Side chains at the interface of a minibinder and a YcgL domain

A methionine sits midway along an exposed strand, its flexible, greasy side chain turned toward the binder. Around it lie more hydrophobic residues and a histidine, with an arginine and a lysine on nearby loops. This is our site on the YcgL domain-containing protein HDN1F_33620, from Pseudomonadota.

Here is the target: MLLCSIYKSPKKEGMYLYVPRKELFAKVPEALMDAFGRPAHVMDMLLQPGKKLANADIDKVMAEVREKGFYLQMPPVSDENLLDRHRRS

And here is the starting design, a helical minibinder of 92 residues: SEEERRARNYEAAAREVERVIAEAYAFAERVMEEEGLDPERAREIIERYIRLLRRYLRDHGGGEHAPQKLREIYEVVQYDMEEAVAEQRAAQ

The two are predicted to dock like this:
Amino acid sequence: MLLCSIYKSPKKEGMYLYVPRKELFAKVPEALMDAFGRPAHVMDMLLQPGKKLANADIDKVMAEVREKGFYLQMPPVSDENLLDRHRRS
Amino acid sequence: SEEERRARNYEAAAREVERVIAEAYAFAERVMEEEGLDPERAREIIERYIRLLRRYLRDHGGGEHAPQKLREIYEVVQYDMEEAVAEQRAAQ
Repeated sequence: MLLCSIYKSPKKEGMYLYVPRKELFAKVPEALMDAFGRPAHVMDMLLQPGKKLANADIDKVMAEVREKGFYLQMPPVSDENLLDRHRRS
Repeated sequence: SEEERRARNYEAAAREVERVIAEAYAFAERVMEEEGLDPERAREIIERYIRLLRRYLRDHGGGEHAPQKLREIYEVVQYDMEEAVAEQRAAQ
């Protein structure tokens, strides 16, 4: 099991950052933090094998957080984002 | 309409918040009675959890997956209480 905190980017809509709750942003490159902007906390989440994520492969997310100290989720094409795209398009 | 969908999603999420708050209190009571968790520690965890649930509902409650996300927040409460028990035992 891996306990993560999930943050939303104020600069790049639909972009999320998963970090381990104990370390937060300690291993996130400074350039990425600059591009991401001031992180807005969304929720904490327990990651474990077999967990179904709406817009990501759980195994990939867990591997990247363990190996790099973060996982950057690019803007998803999801039901939650369909309202935003419809409204803005 | 999209407004009606968001309202229905929000209502479902609000009901889920009420349900998971009740479940969190019941879980905390059981952990205090069965595992001996310090009541003040349990209260701190519950209060933090309630604030996170309410913030999530306010900010994301109209989203299509909000009830699932609220349930996932509840999993973290359970984890935090079990970790608090382990920490308490290690300090004794």

All the structures and binding effects we discuss are predicted by computation, and none has been measured.

At the start, helix 2 of the binder sets Arg55 against target His41, and Tyr56 and His60 against target Val42. Helix 3 covers target Met43 with Lys69 and Ile73, and the neighbouring hydrophobic surface with Val76 and Tyr79, while its Glu75 and Asp80 pair with target Lys51 and Arg21, respectively. Every replacement is in the binder, and each variant is built on and compared with the best design so far, which we call the template.

Variant 1. We begin with Arg55→Leu in helix 2, and its predicted binding is weaker than the template's. The arginine rests on target His41 and hydrogen bonds to its side chain, as well as to the backbone of target His41 and Val42. The variant cannot be placed reliably on the target. A leucine side chain has no hydrogen bond donors, which probably accounts for the loss.

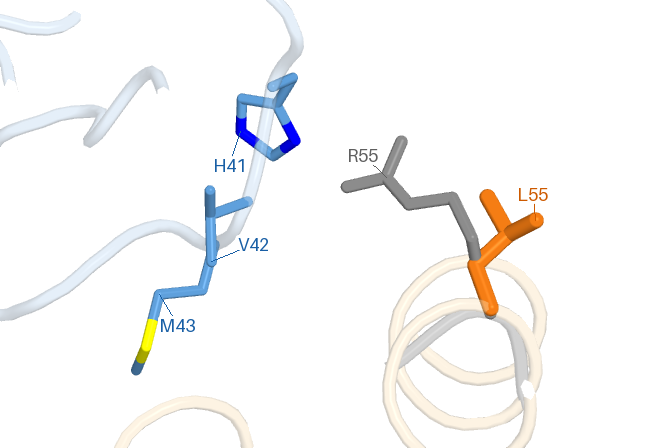
Arg55→Leu is overlaid on the template's pose, with the old side chain in gray, the new one in orange, and target His41, Val42 and Met43 in blue. Only one of the repeated predictions is pictured each time, with dashes for its possible hydrogen bonds; a bond that most other predictions lack is treated as absent in the text.

Variant 2. With Asp80→Pro in helix 3, the modelled interface binds worse. The aspartate forms a salt bridge with target Arg21, and no dependable arrangement emerges for the proline variant. Proline removes the charge and also tends to break helices, so either effect could be responsible.

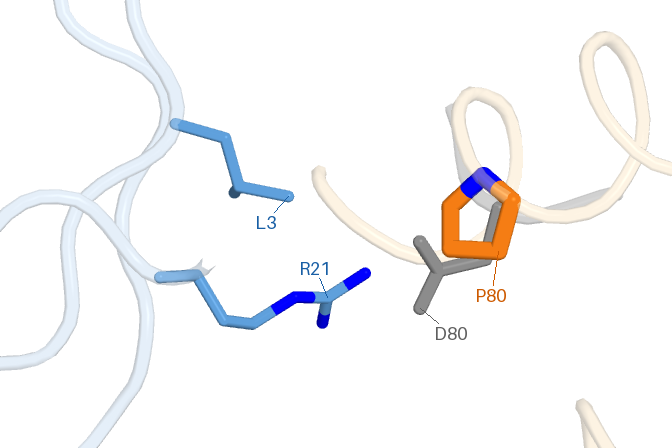
Asp80→Pro is overlaid on the template's pose beside target Leu3 and Arg21.

Variant 3. The binder bearing Tyr56→Phe is predicted to engage the target more tightly than the template does. Both rings reach from helix 2 to target Val42, and dropping the hydroxyl may suit that nonpolar neighbour. Over on helix 3, binder Glu72 gains contact with target Met45 and a salt bridge to target Lys51, so some of the benefit may be indirect. We carry Phe56 forward.

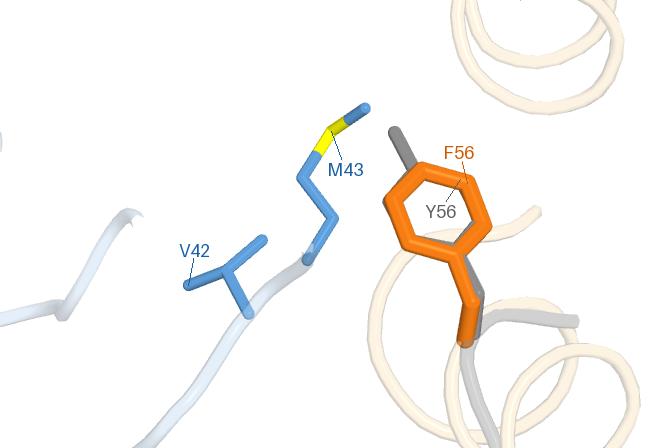
Tyr56→Phe is shown with target Val42 and Met43.

Variant 4. His65→Trp + Tyr79→Leu + Asp80→Glu brings a large loss of predicted affinity. In the template, the loop residue His65 just grazes target Ala54, Tyr79 lies against target Leu3 and Leu46, and Asp80 pairs with target Arg21. A bulkier loop, a missing ring or a longer acid could each disturb the fit, but we have no trustworthy structure and cannot separate the three.

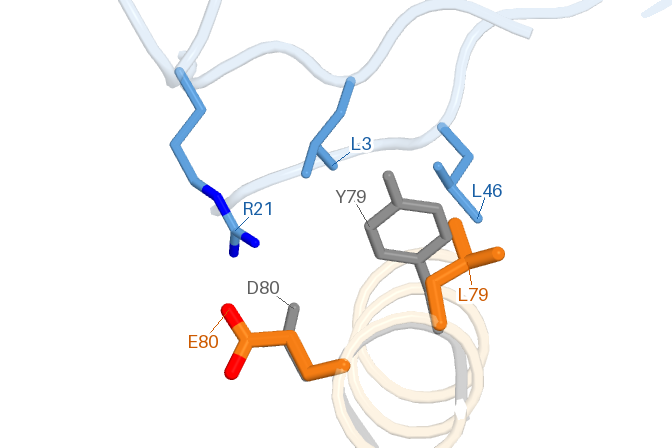
Tyr79→Leu + Asp80→Glu is overlaid on the template's pose near target Leu3, Arg21 and Leu46.

Variant 5. For Phe56→Leu + Glu75→Ile + Asp80→Gln, the computed affinity declines sharply. These replacements take away the ring on target Val42 and the acids at 75 and 80 that pair with target Lys51 and Arg21, and the binder's placement becomes uncertain. Losing two negative charges opposite basic loops is a plausible cause, though the ring may matter too.

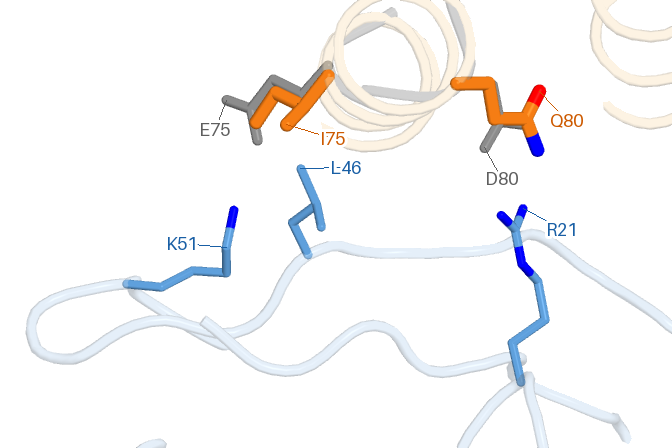
Glu75→Ile + Asp80→Gln is overlaid on the template's pose near target Arg21, Leu46 and Lys51.

Variant 6. Next we assess Glu72→Asp in helix 3, whose predicted binding is far weaker than the template's. The glutamate runs past target Met43 and Met45, touching both, and pairs with target Lys51. Aspartate keeps the charge with one methylene less. That may cost packing in this particular template, but without a reliable model of the complex, the contacts cannot settle it.

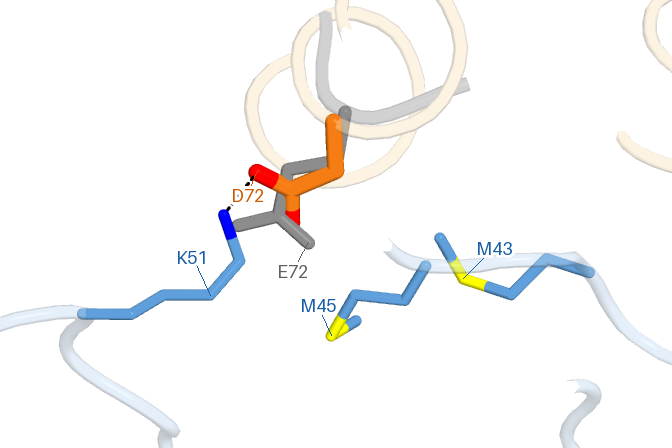
Glu72→Asp is shown with target Met43, Met45 and Lys51.

Variant 7. With Val76→Ile, the interface is expected to bind much worse. The valine sits on helix 3 among target Leu3, Asp44 and Met45. Isoleucine is also branched and hydrophobic, and just one carbon larger, yet the variant finds no convincing position on the target. We can infer a snug space with little room to spare.

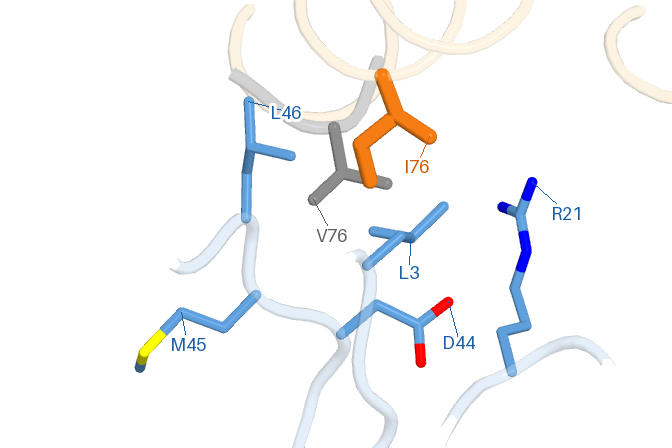
Val76→Ile appears among target Leu3, Arg21, Asp44, Met45 and Leu46.

Variant 8. The binder bearing Arg55→Ala + Glu72→Ile is predicted to hold the target far less tightly. Alanine cannot supply the arginine's hydrogen bonds to target His41 and Val42, and isoleucine cannot form the salt bridge to target Lys51. The complex is poorly defined, perhaps because helices 2 and 3 each lose a polar anchor at once.

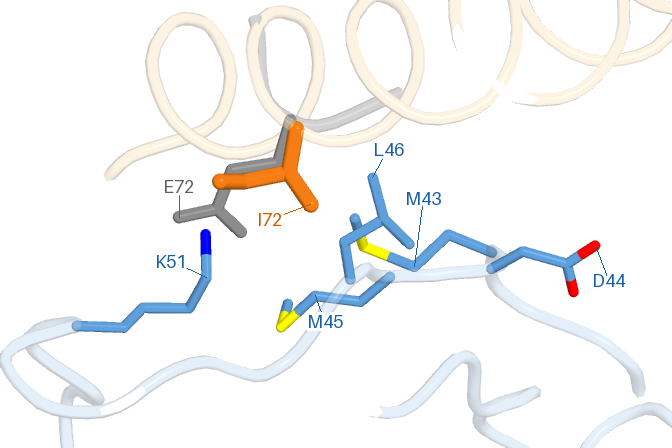
Glu72→Ile is overlaid on the template's pose near target Met43, Met45 and Lys51.

Variant 9. Arg55→Thr gives a large loss of predicted affinity, and no clear binding geometry. Threonine can hydrogen bond, but it is probably too short to reach target His41 and the strand backbone as arginine does. Taken with the leucine result, this suggests that the position needs both length and donors.

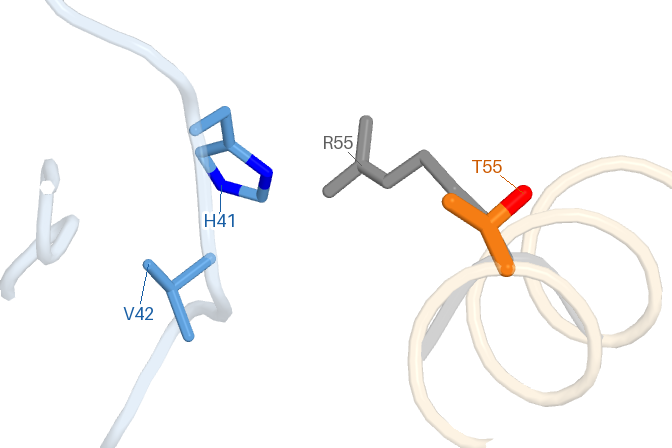
Arg55→Thr is shown with target His41 and Val42.

Variant 10. For Lys69→Leu + Ile73→Gln + Tyr74→Leu, all in helix 3, the computed affinity holds about steady. Positions 69 and 73 still touch target Met43, Gln73 adds a hydrogen bond to the backbone of target Asp44, and position 74 has no lasting contact either way. Binder Leu52, Phe56 and Glu75 pick up packing on target His41, Met43 and Leu46, respectively, while binder Glu72 loses target Met45 and binder Val76 loses target Leu3. Gains and losses seem to cancel, and we keep the template.

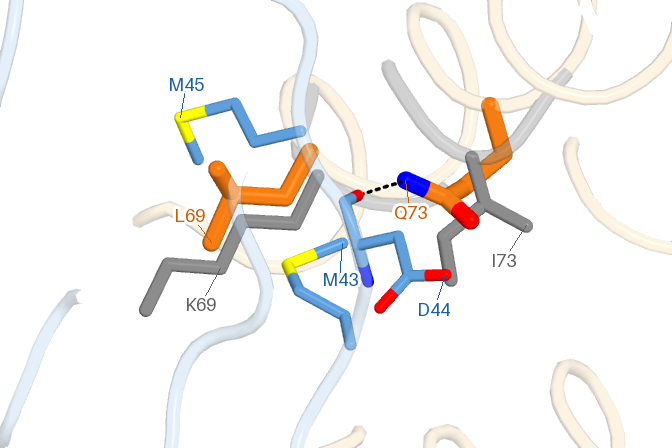
Lys69→Leu + Ile73→Gln is shown with target Met43, Asp44 and Met45.

Variant 11. Now we take Lys69→Leu alone, and predicted binding is far weaker than the template's. The lysine lies against target Met43, while the leucine variant has no well-determined placement. Leucine ought to suit a methionine, so the contacts do not explain this. Its two companion replacements in variant 10 apparently compensate for it.

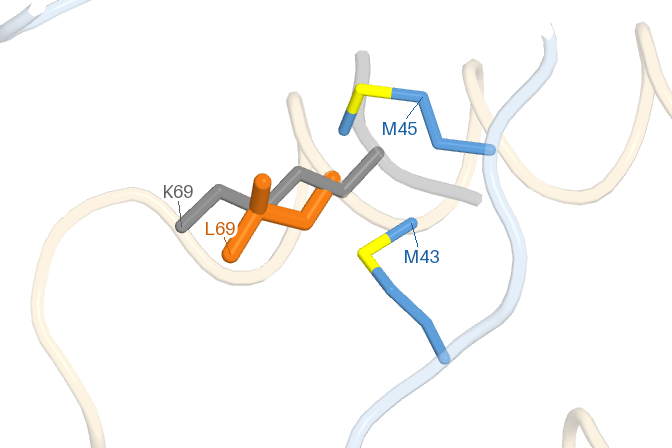
Lys69→Leu is shown with target Met43 and Met45.

Variant 12. With Glu11→Arg + Glu72→Asp, the modelled interface binds better. Asp72 keeps the contact with target Met45 and the salt bridge to target Lys51, but gives up target Met43. Position 11, in helix 1, has no stable contact before or after. Yet Arg11 is all that separates this design from variant 6, so it matters, at least alongside Asp72. The charge reversal might act through the binder's own fold or its overall electrostatics. Both replacements enter the template.

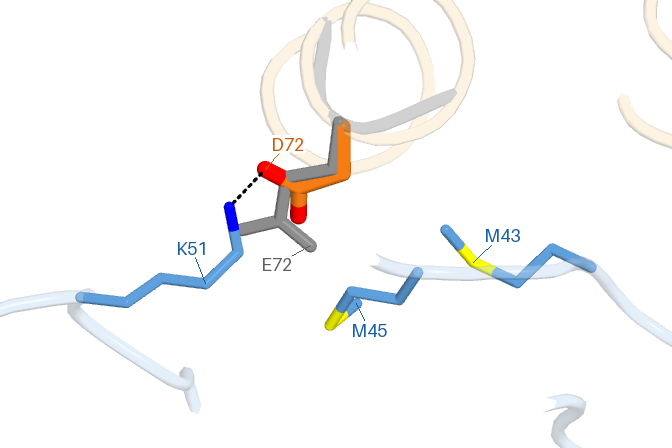
Glu72→Asp is shown with target Met43, Met45 and Lys51, the old binder overlaid on the new pose.

Variant 13. The binder bearing Glu16→Ala + Lys69→Asn + Ile73→Met is predicted to engage the target more tightly. Position 16, in helix 1, stays out of the interface, and positions 69 and 73 both keep their contact with target Met43. A flexible methionine may mould to that side chain better, and alanine may steady its helix, but we cannot credit any one replacement. All three go forward.

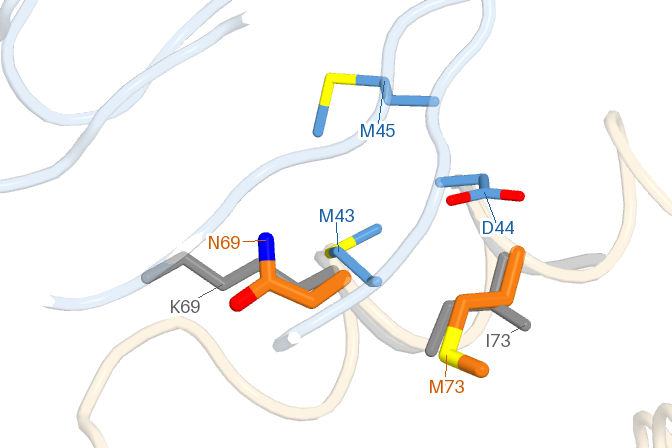
Lys69→Asn + Ile73→Met is shown with target Met43, Asp44 and Met45.

Variant 14. Tyr49→Asp + Asn69→Leu + Met73→Phe produces a large loss of predicted affinity. In this template, Tyr49 in helix 2 hydrogen bonds to target Arg21, whereas Asp49 makes no persistent contact. Leu69 only brushes target Met43 and Met45, though Phe73 still meets the former. Binder Arg55 also loses its bonds to the backbone of target His41 and Val42, which suggests that the combination shifts helix 2 against the strand.

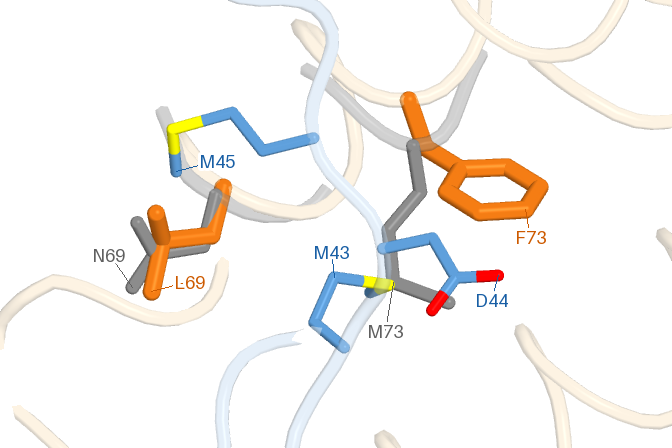
Asn69→Leu + Met73→Phe is shown with target Met43, Asp44 and Met45.

Variant 15. For Asp72→Thr, the computed affinity declines steeply. The aspartate touches target Met45 and pairs with target Lys51, and the threonine variant cannot be positioned with confidence. Threonine is similar in size but neutral and branched, so the missing charge is the likeliest explanation.

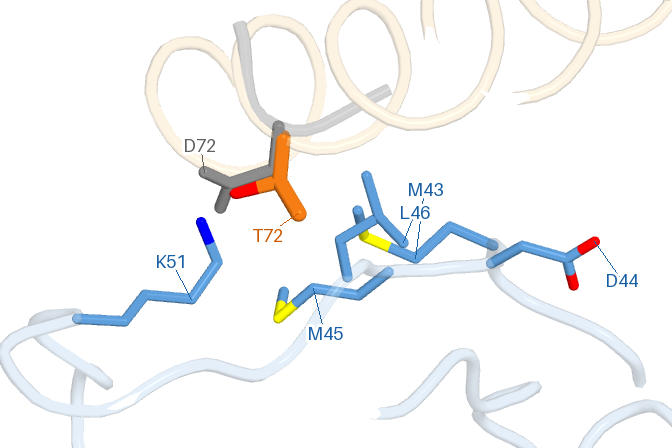
Asp72→Thr is overlaid on the template's pose near target Met43, Met45 and Lys51.

Variant 16. We turn to Tyr49→His, whose predicted binding is stronger than the template's. The tyrosine's hydrogen bond to target Arg21 disappears, and the smaller histidine makes no consistent contact in its place. The contacts therefore do not explain the gain, although they suggest that this bond is dispensable. His49 joins the template.

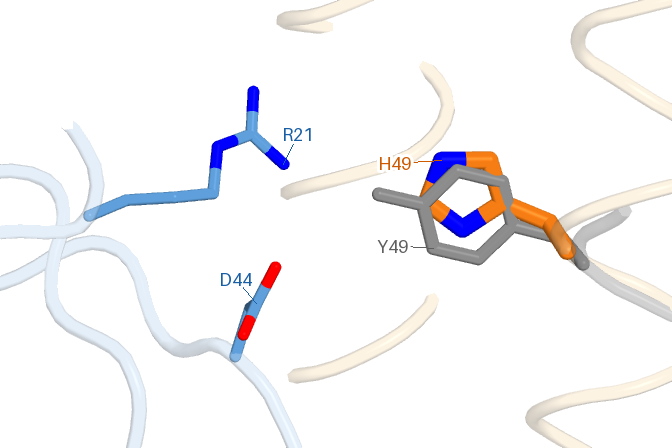
Tyr49→His is shown with target Arg21 and Asp44.

Variant 17. With Tyr74→Leu + Val76→Ala, the interface is expected to bind much worse. Ala76 still touches target Asp44 but no longer reaches target Leu3 or Met45, and a new contact between binder Glu75 and target Leu46 does not make up the difference. Position 74 stays off the target, so a hydrophobic gap at 76 is the natural suspect, though this pair does not isolate it.

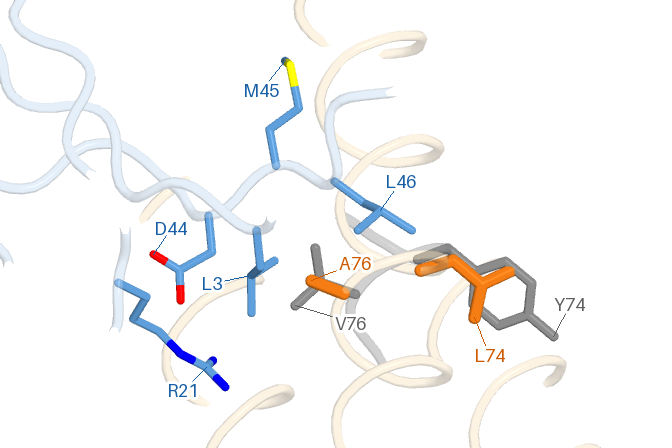
Tyr74→Leu + Val76→Ala appears with target Leu3, Arg21, Asp44, Met45 and Leu46.

Variant 18. The binder bearing Asn69→Leu is predicted to engage the target about as tightly as the template does. Either side chain rests on target Met43, and we keep the asparagine. Compare variant 11, where leucine here is very costly: its effect seems to depend on the surrounding sequence, possibly on position 73, one helical turn away.

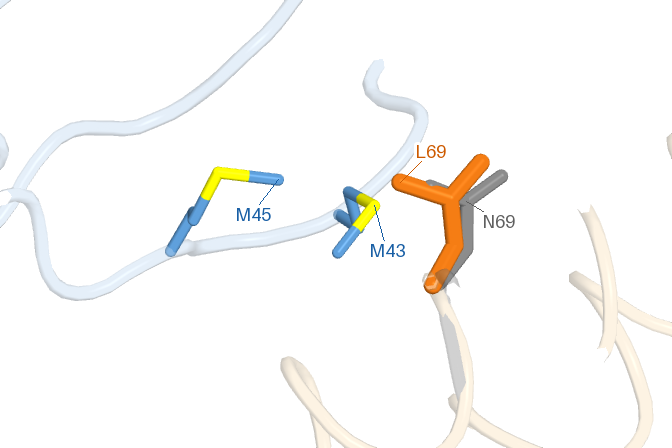
Asn69→Leu is shown with target Met43 and Met45.

Variant 19. His65→Asn leaves predicted affinity roughly level. In the binder's loop, the histidine now leans on target Ala54, and the smaller asparagine only skims it. This peripheral contact seems to contribute little, and His65 stays.

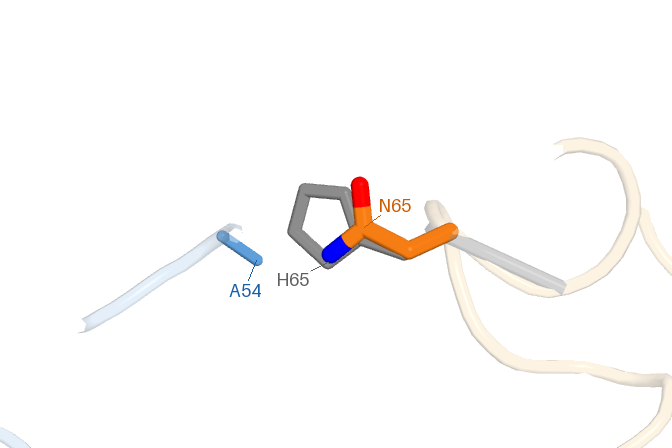
His65→Asn is shown with target Ala54, the old binder overlaid on the new pose.

The best design overall is variant 16, which carries Glu11→Arg + Glu16→Ala + Tyr49→His + Tyr56→Phe + Lys69→Asn + Glu72→Asp + Ile73→Met. Its predicted binding is far better than the starting design's, and its interface is modelled with confidence.

Here is its sequence: SEEERRARNYRAAARAVERVIAEAYAFAERVMEEEGLDPERAREIIERHIRLLRRFLRDHGGGEHAPQNLRDMYEVVQYDMEEAVAEQRAAQ

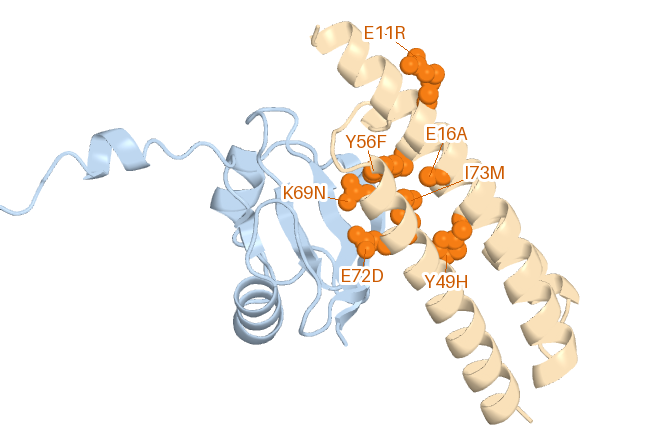
The whole final complex has the target in pale blue and the binder in pale orange, with side chains that differ from the start as orange spheres.

So what does this target want from a binder? On helix 2, the predictions favor arginine at 55, to hydrogen bond with target His41 and the strand backbone, and phenylalanine at 56, over target Val42 and Met43, with binder His60 alongside. On helix 3, they favor a hydrophobic side chain of valine's size at 76, against target Leu3 and Met45. The best design covers target Met43 with methionine at 73 and asparagine at 69, where leucine does about as well in that setting. It also keeps Tyr79 on target Leu3 and Leu46, though that ring is never tested alone.

Around this core, the predictions favor acids facing the basic loops: Asp72 and Glu75 toward target Lys51, and Asp80 toward target Arg21. The evidence for charge is most direct at 72, and aspartate there is favored only in designs that also carry binder Arg11. The predictions argue against shortening Arg55, resizing Val76, neutralizing those acids or putting proline at 80. They also caution against judging positions 69 and 72 in isolation, since the same side chain can fare very differently as the rest of the binder changes.